The starting design was an antibody Fv modelled against a GST N-terminal domain-containing protein, with its heavy chain (HC) over an acidic surface and its light chain (LC) against a neighbouring helix. All structures and binding outcomes here were computed, not measured.

Target: MLELYHFESCPYCQKVRNKLEELDVSYVSHPSLQGSRNRERAKKLTAEVQFPLLVDTDRNVVMIESDDICKYLEEHYGKRKS

Starting design: VH: EVQLVESGGGLVQPKGSLKLSCAASGFTFSLRSMNWVRQAPGKGLEWVARIRTKPNNYVTYYADSVKDRFTISRDDSQSMLYLQMNNLKTEDTAMYYCVRGRFDYWGQGTSVTVSS VL: DIQMTQSPASLSASVGETVTITCRASGNNVDDVAWFQQKQGKSPQLLVYNTNNLADGVPSRFSGSGSGTQYSLKINSLQPEDFGSYYCQHLSRMPLTFGGGTKLEIK

The predicted pose of the binder on its target:
């Protein structure tokens, strides 16, 4: 299960959302505006919270950094080999 | 306060070796990709190498100018980034910066001079 | 590899003027460009990320723009503290190359 902690005005979050759309990958969206429940929940997932934050429960992964997240998604959830 | 402190620079002869270190503090080092960037005296910036995080299997990337001579590595338990530089050339003379993944924080640099 | 051709190489302007520095990417699919300021004797500092977003603490007189192969950094109402060197960088794919730099001198 892929889960994304993000918010609409976040430019780095948009890079990850675009990658998920490109790869045709479903995920659970956790809107994480300042003061939200999801932001508080994200604070419990890592020692340092930055958005976007990706959780992959199938692989036991918690990640930040949109470029690293995009690379991870390509490697593990990309289209079949061409 | 994010801090990146480079060390290990110095004077070295051509074909020599040197290992640079970068001590990171003020952030969770293991969550972030890291880079080395260099600047020759009076010249522009040149990206040298990048290392990703554990979920990306610590994949590394190098500029062509240093490929097969330089090795970037990290120790997440000690929050340390390294650059092993082998077969050094005079063209490697530069200030070397430790740089956080999105290029948002830069160290003060450590100077490397490769001279006969 | 994507090369960033930055222009001009040097620029002289007066306090209060507006200046624009440009970078042209040698290939397509460049959508993540950063801009840096480097004052003499100091480390570079991030000004703009992801083409048009100001880094924290950067004055609003700085702005980034661009798409395709053309990218720009604009400095409105130039201040004495703005002199130094400026670099663009693409972060779209490896290698993460920088432009050649622009030296901005204040008259």
């Amino acid at each position: 299960m892929l889960e994304l902690y993000h918010f609409e005005s976040c430019p780095y979050c948009q890079k990850v959302r675009n990658k998920l759309e490109e790869l045709d990958v479903s995920y659970v969206s956790h809107p994480s505006l300042q003061g939200s429940r999801n932001r508080e929940r994200a604070k419990k997932l890592t020692a340092e919270v930055q958005f976007p934050l990706l959780v992959d429960t199938d692989r036991n992964v918690v990640m930040i950094e949109s470029d690293d997240i995009c690379k991870y998604l390509e490697e593990h959830y990309g289209k079949r080999k061409s | 306060e994010v801090q990146l402190v480079e060390s290990g620079g110095g004077l070295v002869q051509p074909k020599g070796s040197l290992k640079l270190s970068c001590a990171a503090s003020g952030f969770t080092f293991s969550l972030r990709s890291m880079n080395w960037v260099r600047q020759a005296p009076g010249k522009g910036l040149e990206w040298v190498a990048r290392i990703r995080t554990k979920p990306n299997n610590y994949v590394t990337y190098y500029a062509d100018s240093v490929k097969d001579r330089f090795t970037i590595s990290r120790d997440d338990s000690q929050s340390m980034l390294y650059l092993q530089m082998n077969n050094l050339k005079t063209e490697d003379t530069a200030m070397y910066y430790c740089v956080r993944g999105r290029f948002d924080y830069w160290g003060q640099g450590t100077s490397v001079t490769v001279s006969s | 590899d994507i090369q960033m051709t930055q222009s001009p190489a040097s620029l002289s302007a007066s306090v209060g003027e507006t200046v624009t520095i440009t970078c042209r990417a040698s290939g397509n699919n460049v959508d993540d460009v950063a801009w840096f300021q480097q004052k003499q004797g100091k480390s570079p500092q991030l000004l703009v990320y992801n083409t048009n977003n100001l880094a924290d603490g950067v004055p609003s007189r700085f702005s980034g723009s661009g798409s395709g192969t053309q990218y720009s950094l604009k400095i409105n109402s130039l201040q004495p503290e703005d002199f130094g060197s400026y670099y663009c960088q693409h972060l779209s794919r490896m290698p993460l190359t920088f432009g050649g730099g622009t030296k901005l001198e204040i008259k």

Numbering is sequential along each chain, and residues without an HC or LC prefix belong to the target.

In CDR-H1, HC Arg32 formed salt bridges with the loop residues Glu48 and Glu65, and HC Leu31 lay against Ile64. In CDR-H2, HC Arg50 paired with helical Asp67, HC Arg52 paired with Asp67 and Asp68, and HC Pro55 covered Val61, Met63 and Tyr72. HC Arg102 in CDR-H3 reached Tyr12 and Glu65. LC Asn53, LC Tyr49 and LC Asp32 met Pro11, Tyr12 and Lys15, respectively.

## Mutant 1

Computed against the starting design, valine in place of HC Arg32, isoleucine in place of LC Tyr49 and aspartate in place of LC Asn50 were strongly negative for binding. No reliable pose emerged. Valine could not reproduce the salt bridges to Glu48 and Glu65, and isoleucine removed an aromatic framework partner of Tyr12; either may have contributed.

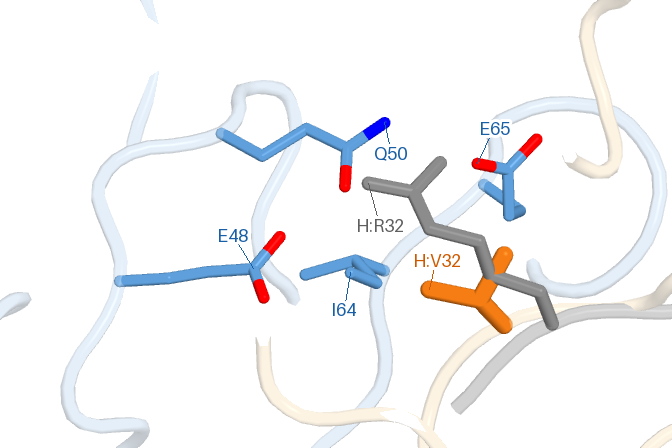
Valine (orange) in place of HC Arg32 (gray), with target Glu48, Gln50, Ile64 and Glu65 (blue). Only one of the repeated predictions is pictured each time, with dashes for its possible hydrogen bonds; the discussion ignores those that don't recur across predictions.

## Mutant 2

With tyrosine in place of both HC Phe27 and HC Arg32, and serine in place of LC Asn53, predicted binding worsened. HC Tyr32 hydrogen-bonded to Glu48 and Gln50 and added packing, but a neutral ring probably suited the glutamates less than arginine had. LC Ser53 only grazed Pro11, while HC position 27 remained peripheral.

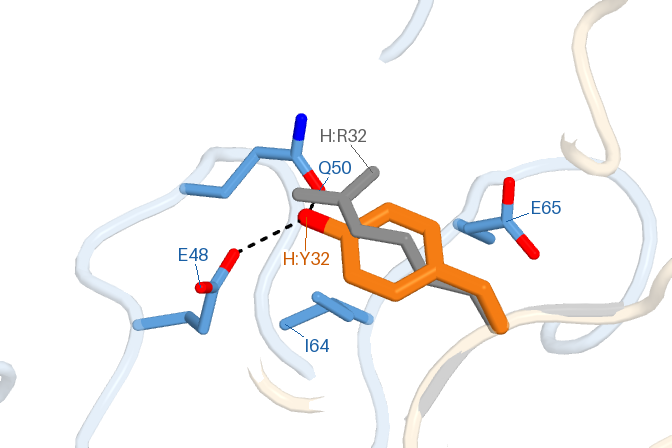
Tyrosine in place of HC Arg32, with Glu48, Gln50, Ile64 and Glu65.

## Mutant 3

The mutant with serine in place of HC Gly101 and tyrosine in place of LC Asn50 was predicted to bind more tightly, and replaced the starting design as the incumbent. In CDR-H3, serine hydrogen-bonded to Glu65, where glycine had made no lasting contact. In CDR-L2, the larger tyrosine turned a glancing approach into packing against Pro11 and Tyr12. Either could explain the gain.

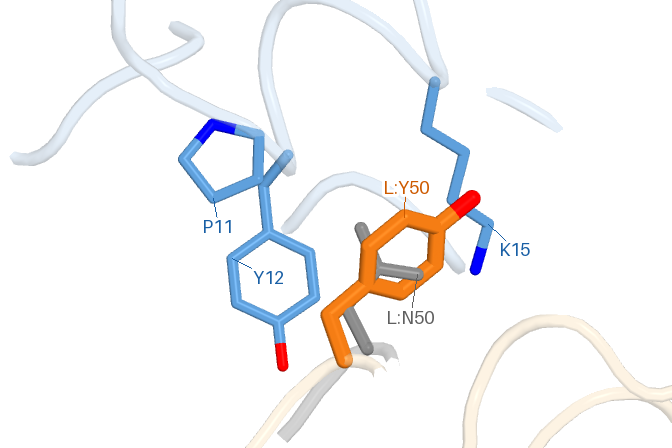
Tyrosine in place of LC Asn50, with Pro11, Tyr12 and Lys15.

## Mutant 4

Grafting arginine in place of HC Leu31, tyrosine in place of HC Arg50 and leucine in place of HC Ser101 onto the incumbent greatly loosened its modelled grip. The Fv could not be placed with confidence. Plausible causes were a charge beside hydrophobic Ile64 and the removal of polar partners for Asp67 and Glu65.

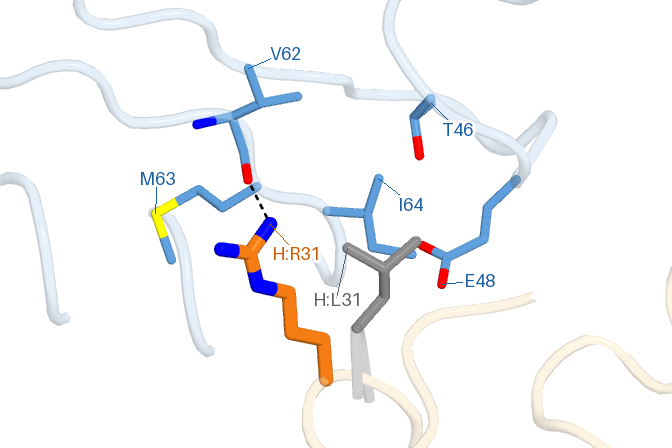
Arginine in place of HC Leu31, with Val62, Met63 and Ile64.

## Mutant 5

Isoleucine in place of HC Thr53, with lysine in place of LC Arg93, was a predicted gain for binding, and both edits were kept. The bulkier isoleucine rested against Asp68, which threonine had only brushed, and HC Asn56 also gained packing there. LC position 93, in CDR-L3, made no persistent contact before or after, so CDR-H2 was the likelier, though unproven, source.

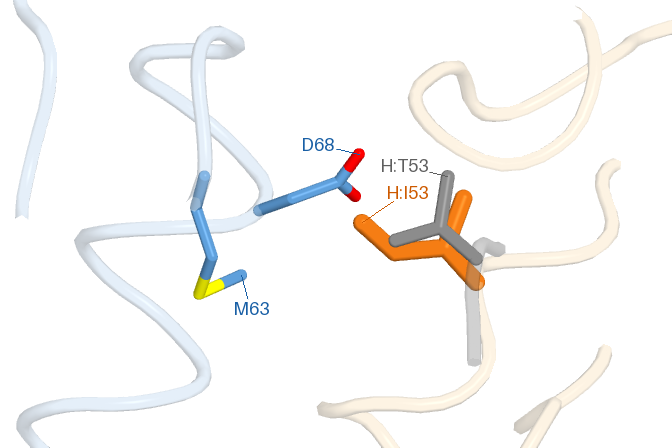
Isoleucine in place of HC Thr53, with Met63 and Asp68.

## Mutant 6

Isoleucine in place of HC Thr28, lysine in place of LC Asn52 and glycine in place of LC Leu96 were predicted to favor complex formation, and all were carried forward. Isoleucine gave up threonine's side-chain hydrogen bond to Glu48 but kept the backbone one and packed against Ala47 and Glu48, possibly a worthwhile exchange. Neither LC position engaged the target steadily, although indirect effects remained possible.

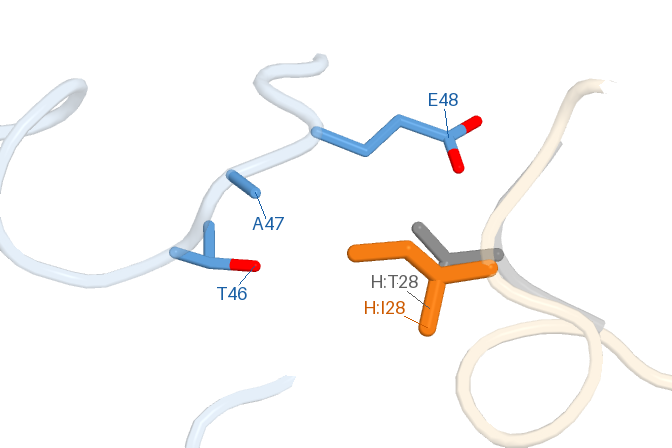
Isoleucine in place of HC Thr28, with Thr46, Ala47 and Glu48.

## Mutant 7

Computed against the incumbent, tyrosine in place of HC Arg32 with asparagine in place of LC Leu91 was negative for binding. Tyrosine again traded salt bridges for neutral contacts, and HC Arg100 lost its bridge to Glu48. New hydrogen bonds, from the LC Asn91 backbone to Lys15 and from HC Arg102 to Gln50, apparently did not compensate.

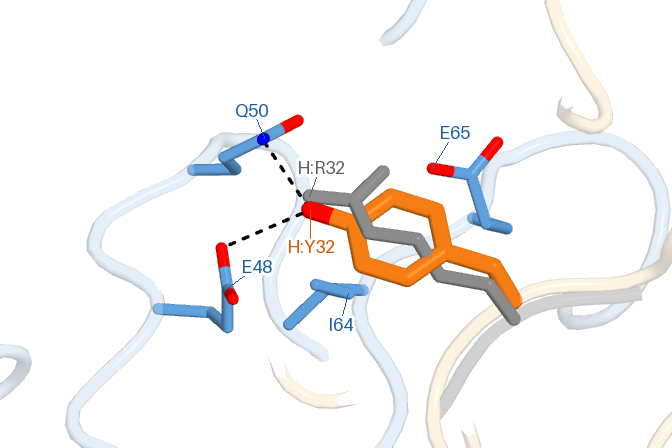
Tyrosine in place of HC Arg32, with Glu48, Gln50, Ile64 and Glu65.

## Mutant 8

With histidine in place of HC Arg52, leucine in place of HC Ile53 and glutamate in place of LC Tyr49, expected binding became much worse. No dependable pose was found. Histidine, shorter and mostly neutral, was unlikely to bridge Asp67 and Asp68, and glutamate offered Tyr12 no ring.

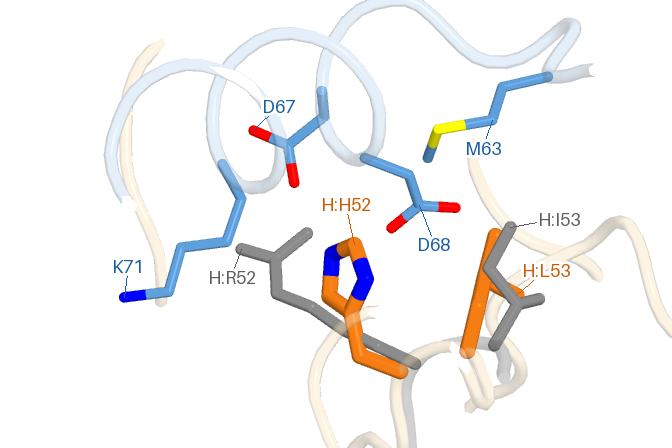
Histidine in place of HC Arg52 and leucine in place of HC Ile53, laid onto the incumbent's pose beside Asp67, Asp68 and Lys71.

## Mutant 9

The mutant with arginine in place of HC Ser101 and phenylalanine in place of LC Tyr50 was predicted to bind more weakly than the incumbent. Arginine gained a salt bridge to Asp67 but lost serine's hydrogen bond to Glu65. Phenylalanine kept the packing against Pro11 and Tyr12 and added Lys15. These contacts did not clearly explain the decline, although either lost hydroxyl may have mattered.

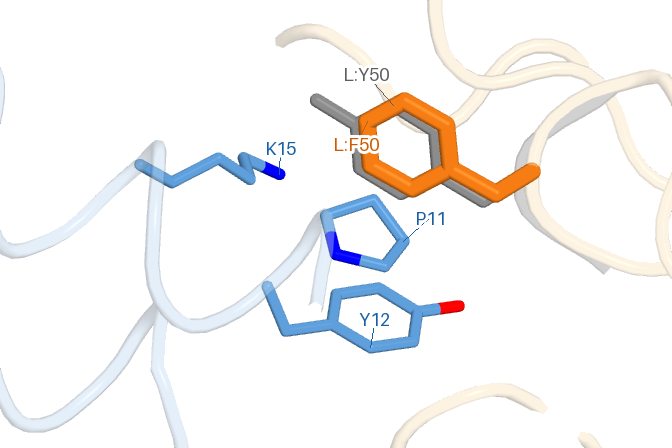
Phenylalanine in place of LC Tyr50, with Pro11, Tyr12 and Lys15.

## Mutant 10

Introducing alanine in place of HC Leu31 and leucine in place of HC Ile53 sharply loosened the incumbent's predicted grip. The new side chains still met Ile64 and Asp68, respectively. Asp68 lost packing from HC Asn56 but gained a bridge from HC Arg50. Reduced bulk or altered branching may have mattered, but the contacts left so large a loss unexplained.

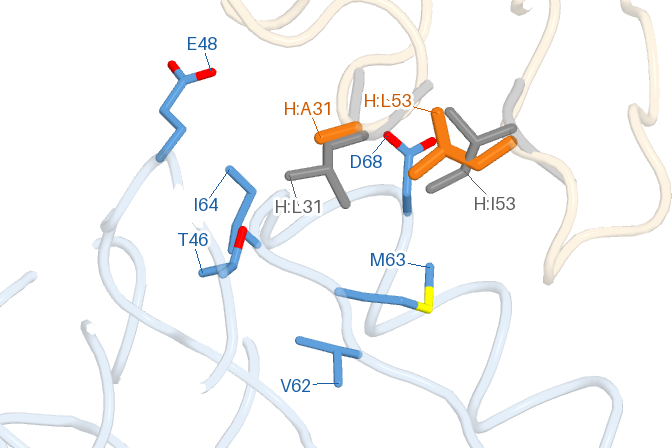
Alanine in place of HC Leu31 and leucine in place of HC Ile53, with Met63, Ile64 and Asp68.

## Mutant 11

Tyrosine in place of both HC Arg52 and HC Arg100, with serine in place of LC Asp32, was a large computed loss for binding. The tyrosines forfeited salt bridges to Asp67, Asp68 and Glu48, and HC Arg50 switched from Asp67 to Asp68. In CDR-L1, serine lost only marginal contacts. Poorer charge pairing was therefore the likeliest cause.

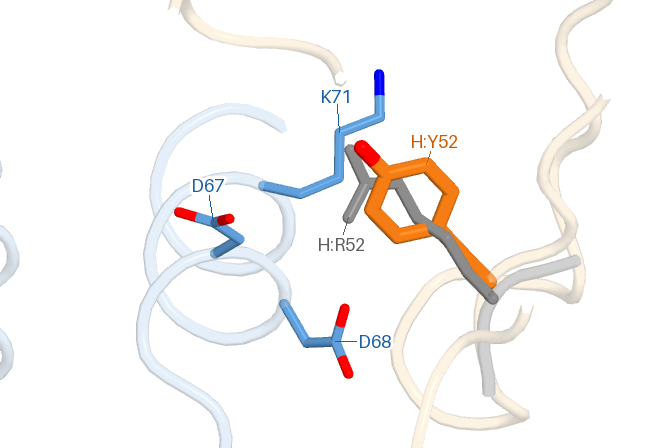
Tyrosine in place of HC Arg52, with Asp67, Asp68 and Lys71.

## Mutant 12

Glutamate in place of HC Ser33, threonine in place of HC Arg52 and alanine in place of HC Ser101 were expected to strongly disfavor complex formation. Glutamate paired with Lys71 but put negative charge beside Asp68, serine's former hydrogen-bond partner. Threonine lost the aspartate bridges, and alanine the hydrogen bond to Glu65. Repulsion probably compounded these losses.

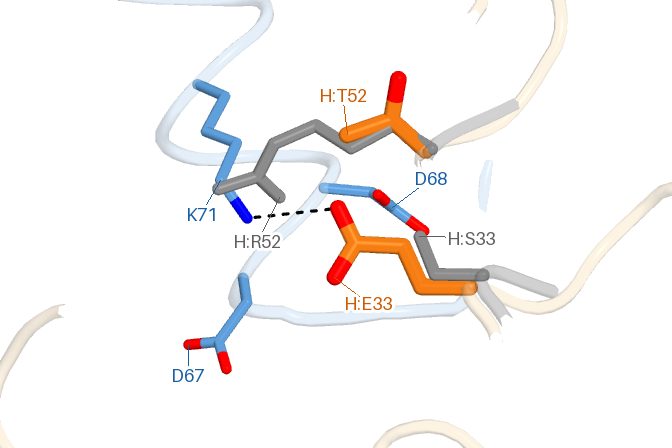
Threonine in place of HC Arg52 and glutamate in place of HC Ser33, with Asp67, Asp68 and Lys71.

## Mutant 13

Computed against the incumbent, tyrosine in place of HC Arg52 with asparagine in place of HC Ile53 was negative for binding. Tyrosine lay against Asp68 and Lys71, asparagine scarcely reached Asp68, and HC Arg50 again left Asp67 for Asp68. Aromatic packing seemed an inadequate substitute for arginine's salt bridges.

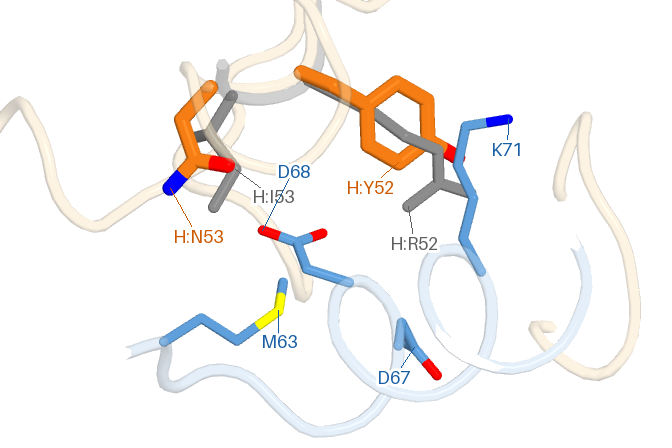
Tyrosine in place of HC Arg52 and asparagine in place of HC Ile53, with Asp67, Asp68 and Lys71.

## Mutant 14

With leucine in place of HC Arg52 and phenylalanine in place of both HC Arg102 and LC Leu91, predicted binding fell steeply. The pose was too uncertain to assign contacts. Exchanging arginines for hydrophobic groups near an acidic surface plausibly contributed.

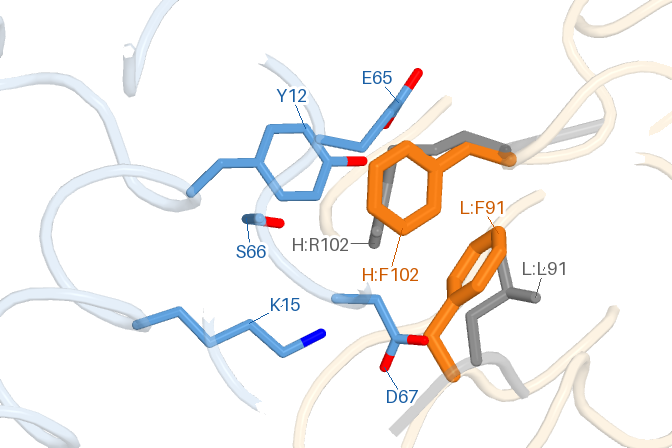
Phenylalanine in place of HC Arg102 and LC Leu91, laid onto the incumbent's pose beside Tyr12, Lys15 and Glu65.

## Mutant 15

The mutant with leucine in place of HC Ile53 and lysine in place of HC Asn56 was modelled as binding far more weakly than the incumbent. It gave no trustworthy pose. Lysine may have broken asparagine's hydrogen bond to the Asp68 backbone or repelled Lys71, but HC Leu53, present only in heavily weakened mutants, was also suspect.

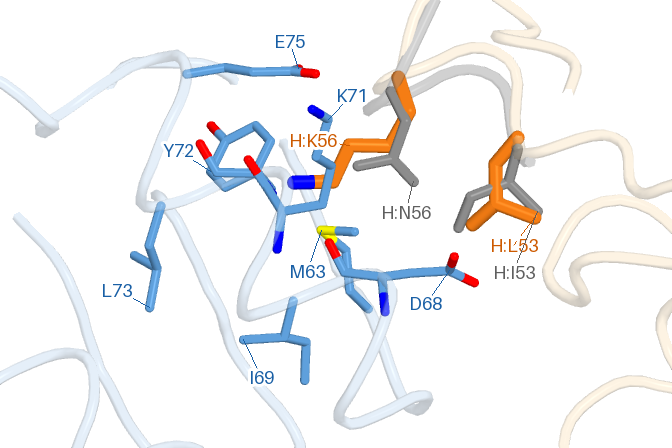
Lysine in place of HC Asn56 and leucine in place of HC Ile53, laid onto the incumbent's pose beside Asp68, Lys71 and Tyr72.

## Mutant 16

Grafting glycine in place of HC Arg102 and asparagine in place of LC Tyr50 onto the incumbent greatly loosened its predicted grip. The binding mode was unresolved. Both edits removed large side chains from Tyr12, presumably leaving that helix poorly covered.

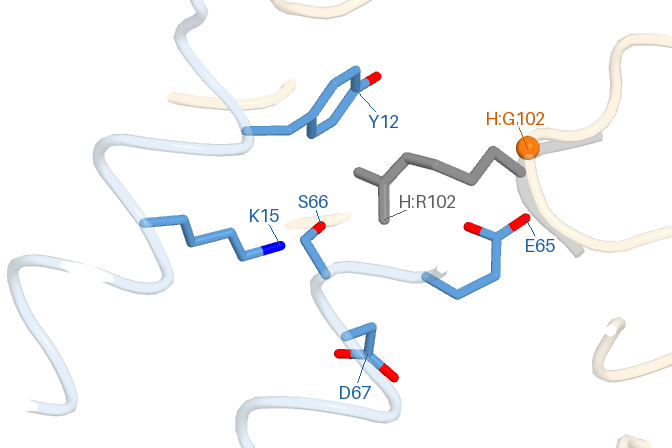
Glycine in place of HC Arg102, laid onto the incumbent's pose beside Tyr12, Lys15 and Glu65.

## Resulting design

Mutant 6 was the best overall, with a confidently modelled interface and far better predicted binding than the start. Its accumulated edits gave HC Ile28, HC Ile53, HC Ser101, LC Tyr50, LC Lys52, LC Lys93 and LC Gly96.

Final design: VH: EVQLVESGGGLVQPKGSLKLSCAASGFIFSLRSMNWVRQAPGKGLEWVARIRIKPNNYVTYYADSVKDRFTISRDDSQSMLYLQMNNLKTEDTAMYYCVRSRFDYWGQGTSVTVSS VL: DIQMTQSPASLSASVGETVTITCRASGNNVDDVAWFQQKQGKSPQLLVYYTKNLADGVPSRFSGSGSGTQYSLKINSLQPEDFGSYYCQHLSKMPGTFGGGTKLEIK

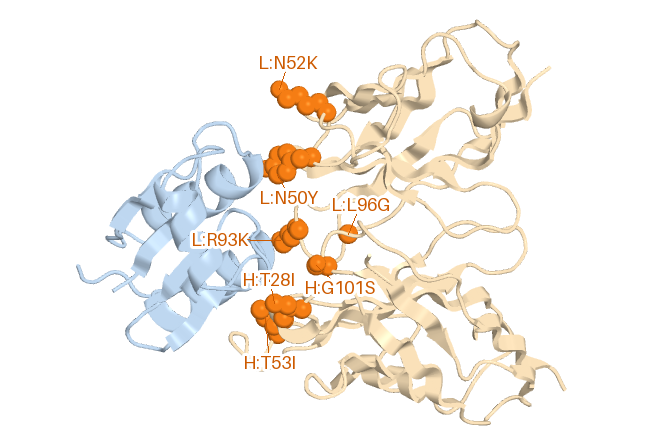
The final complex, with the target pale blue, the binder pale orange and side chains differing from the start as orange spheres.

Because edits always came in groups, preferences at single positions remained inferences. The predictions favored arginines at HC positions 32, 50, 52 and 100, facing Glu48, Glu65, Asp67 and Asp68, with the most repeated support at 32 and 52. Among these charges they favored small hydrogen-bonding residues: HC Ser33 and HC Asn56 for Asp68, and HC Ser101 for Glu65. Aliphatic packing came from HC Ile28, HC Leu31, HC Ile53 and the never-varied HC Pro55, while LC Tyr49, LC Tyr50 and HC Arg102 supplied large side chains around Pro11 and Tyr12.

The predictions disfavored designs that neutralized the interface arginines, placed an acid beside Asp68, carried leucine at HC position 53 or stripped aromatic cover from Tyr12. Added positive charge was no general remedy, since mutants carrying it at HC position 31, 56 or 101 were all predicted to bind more weakly.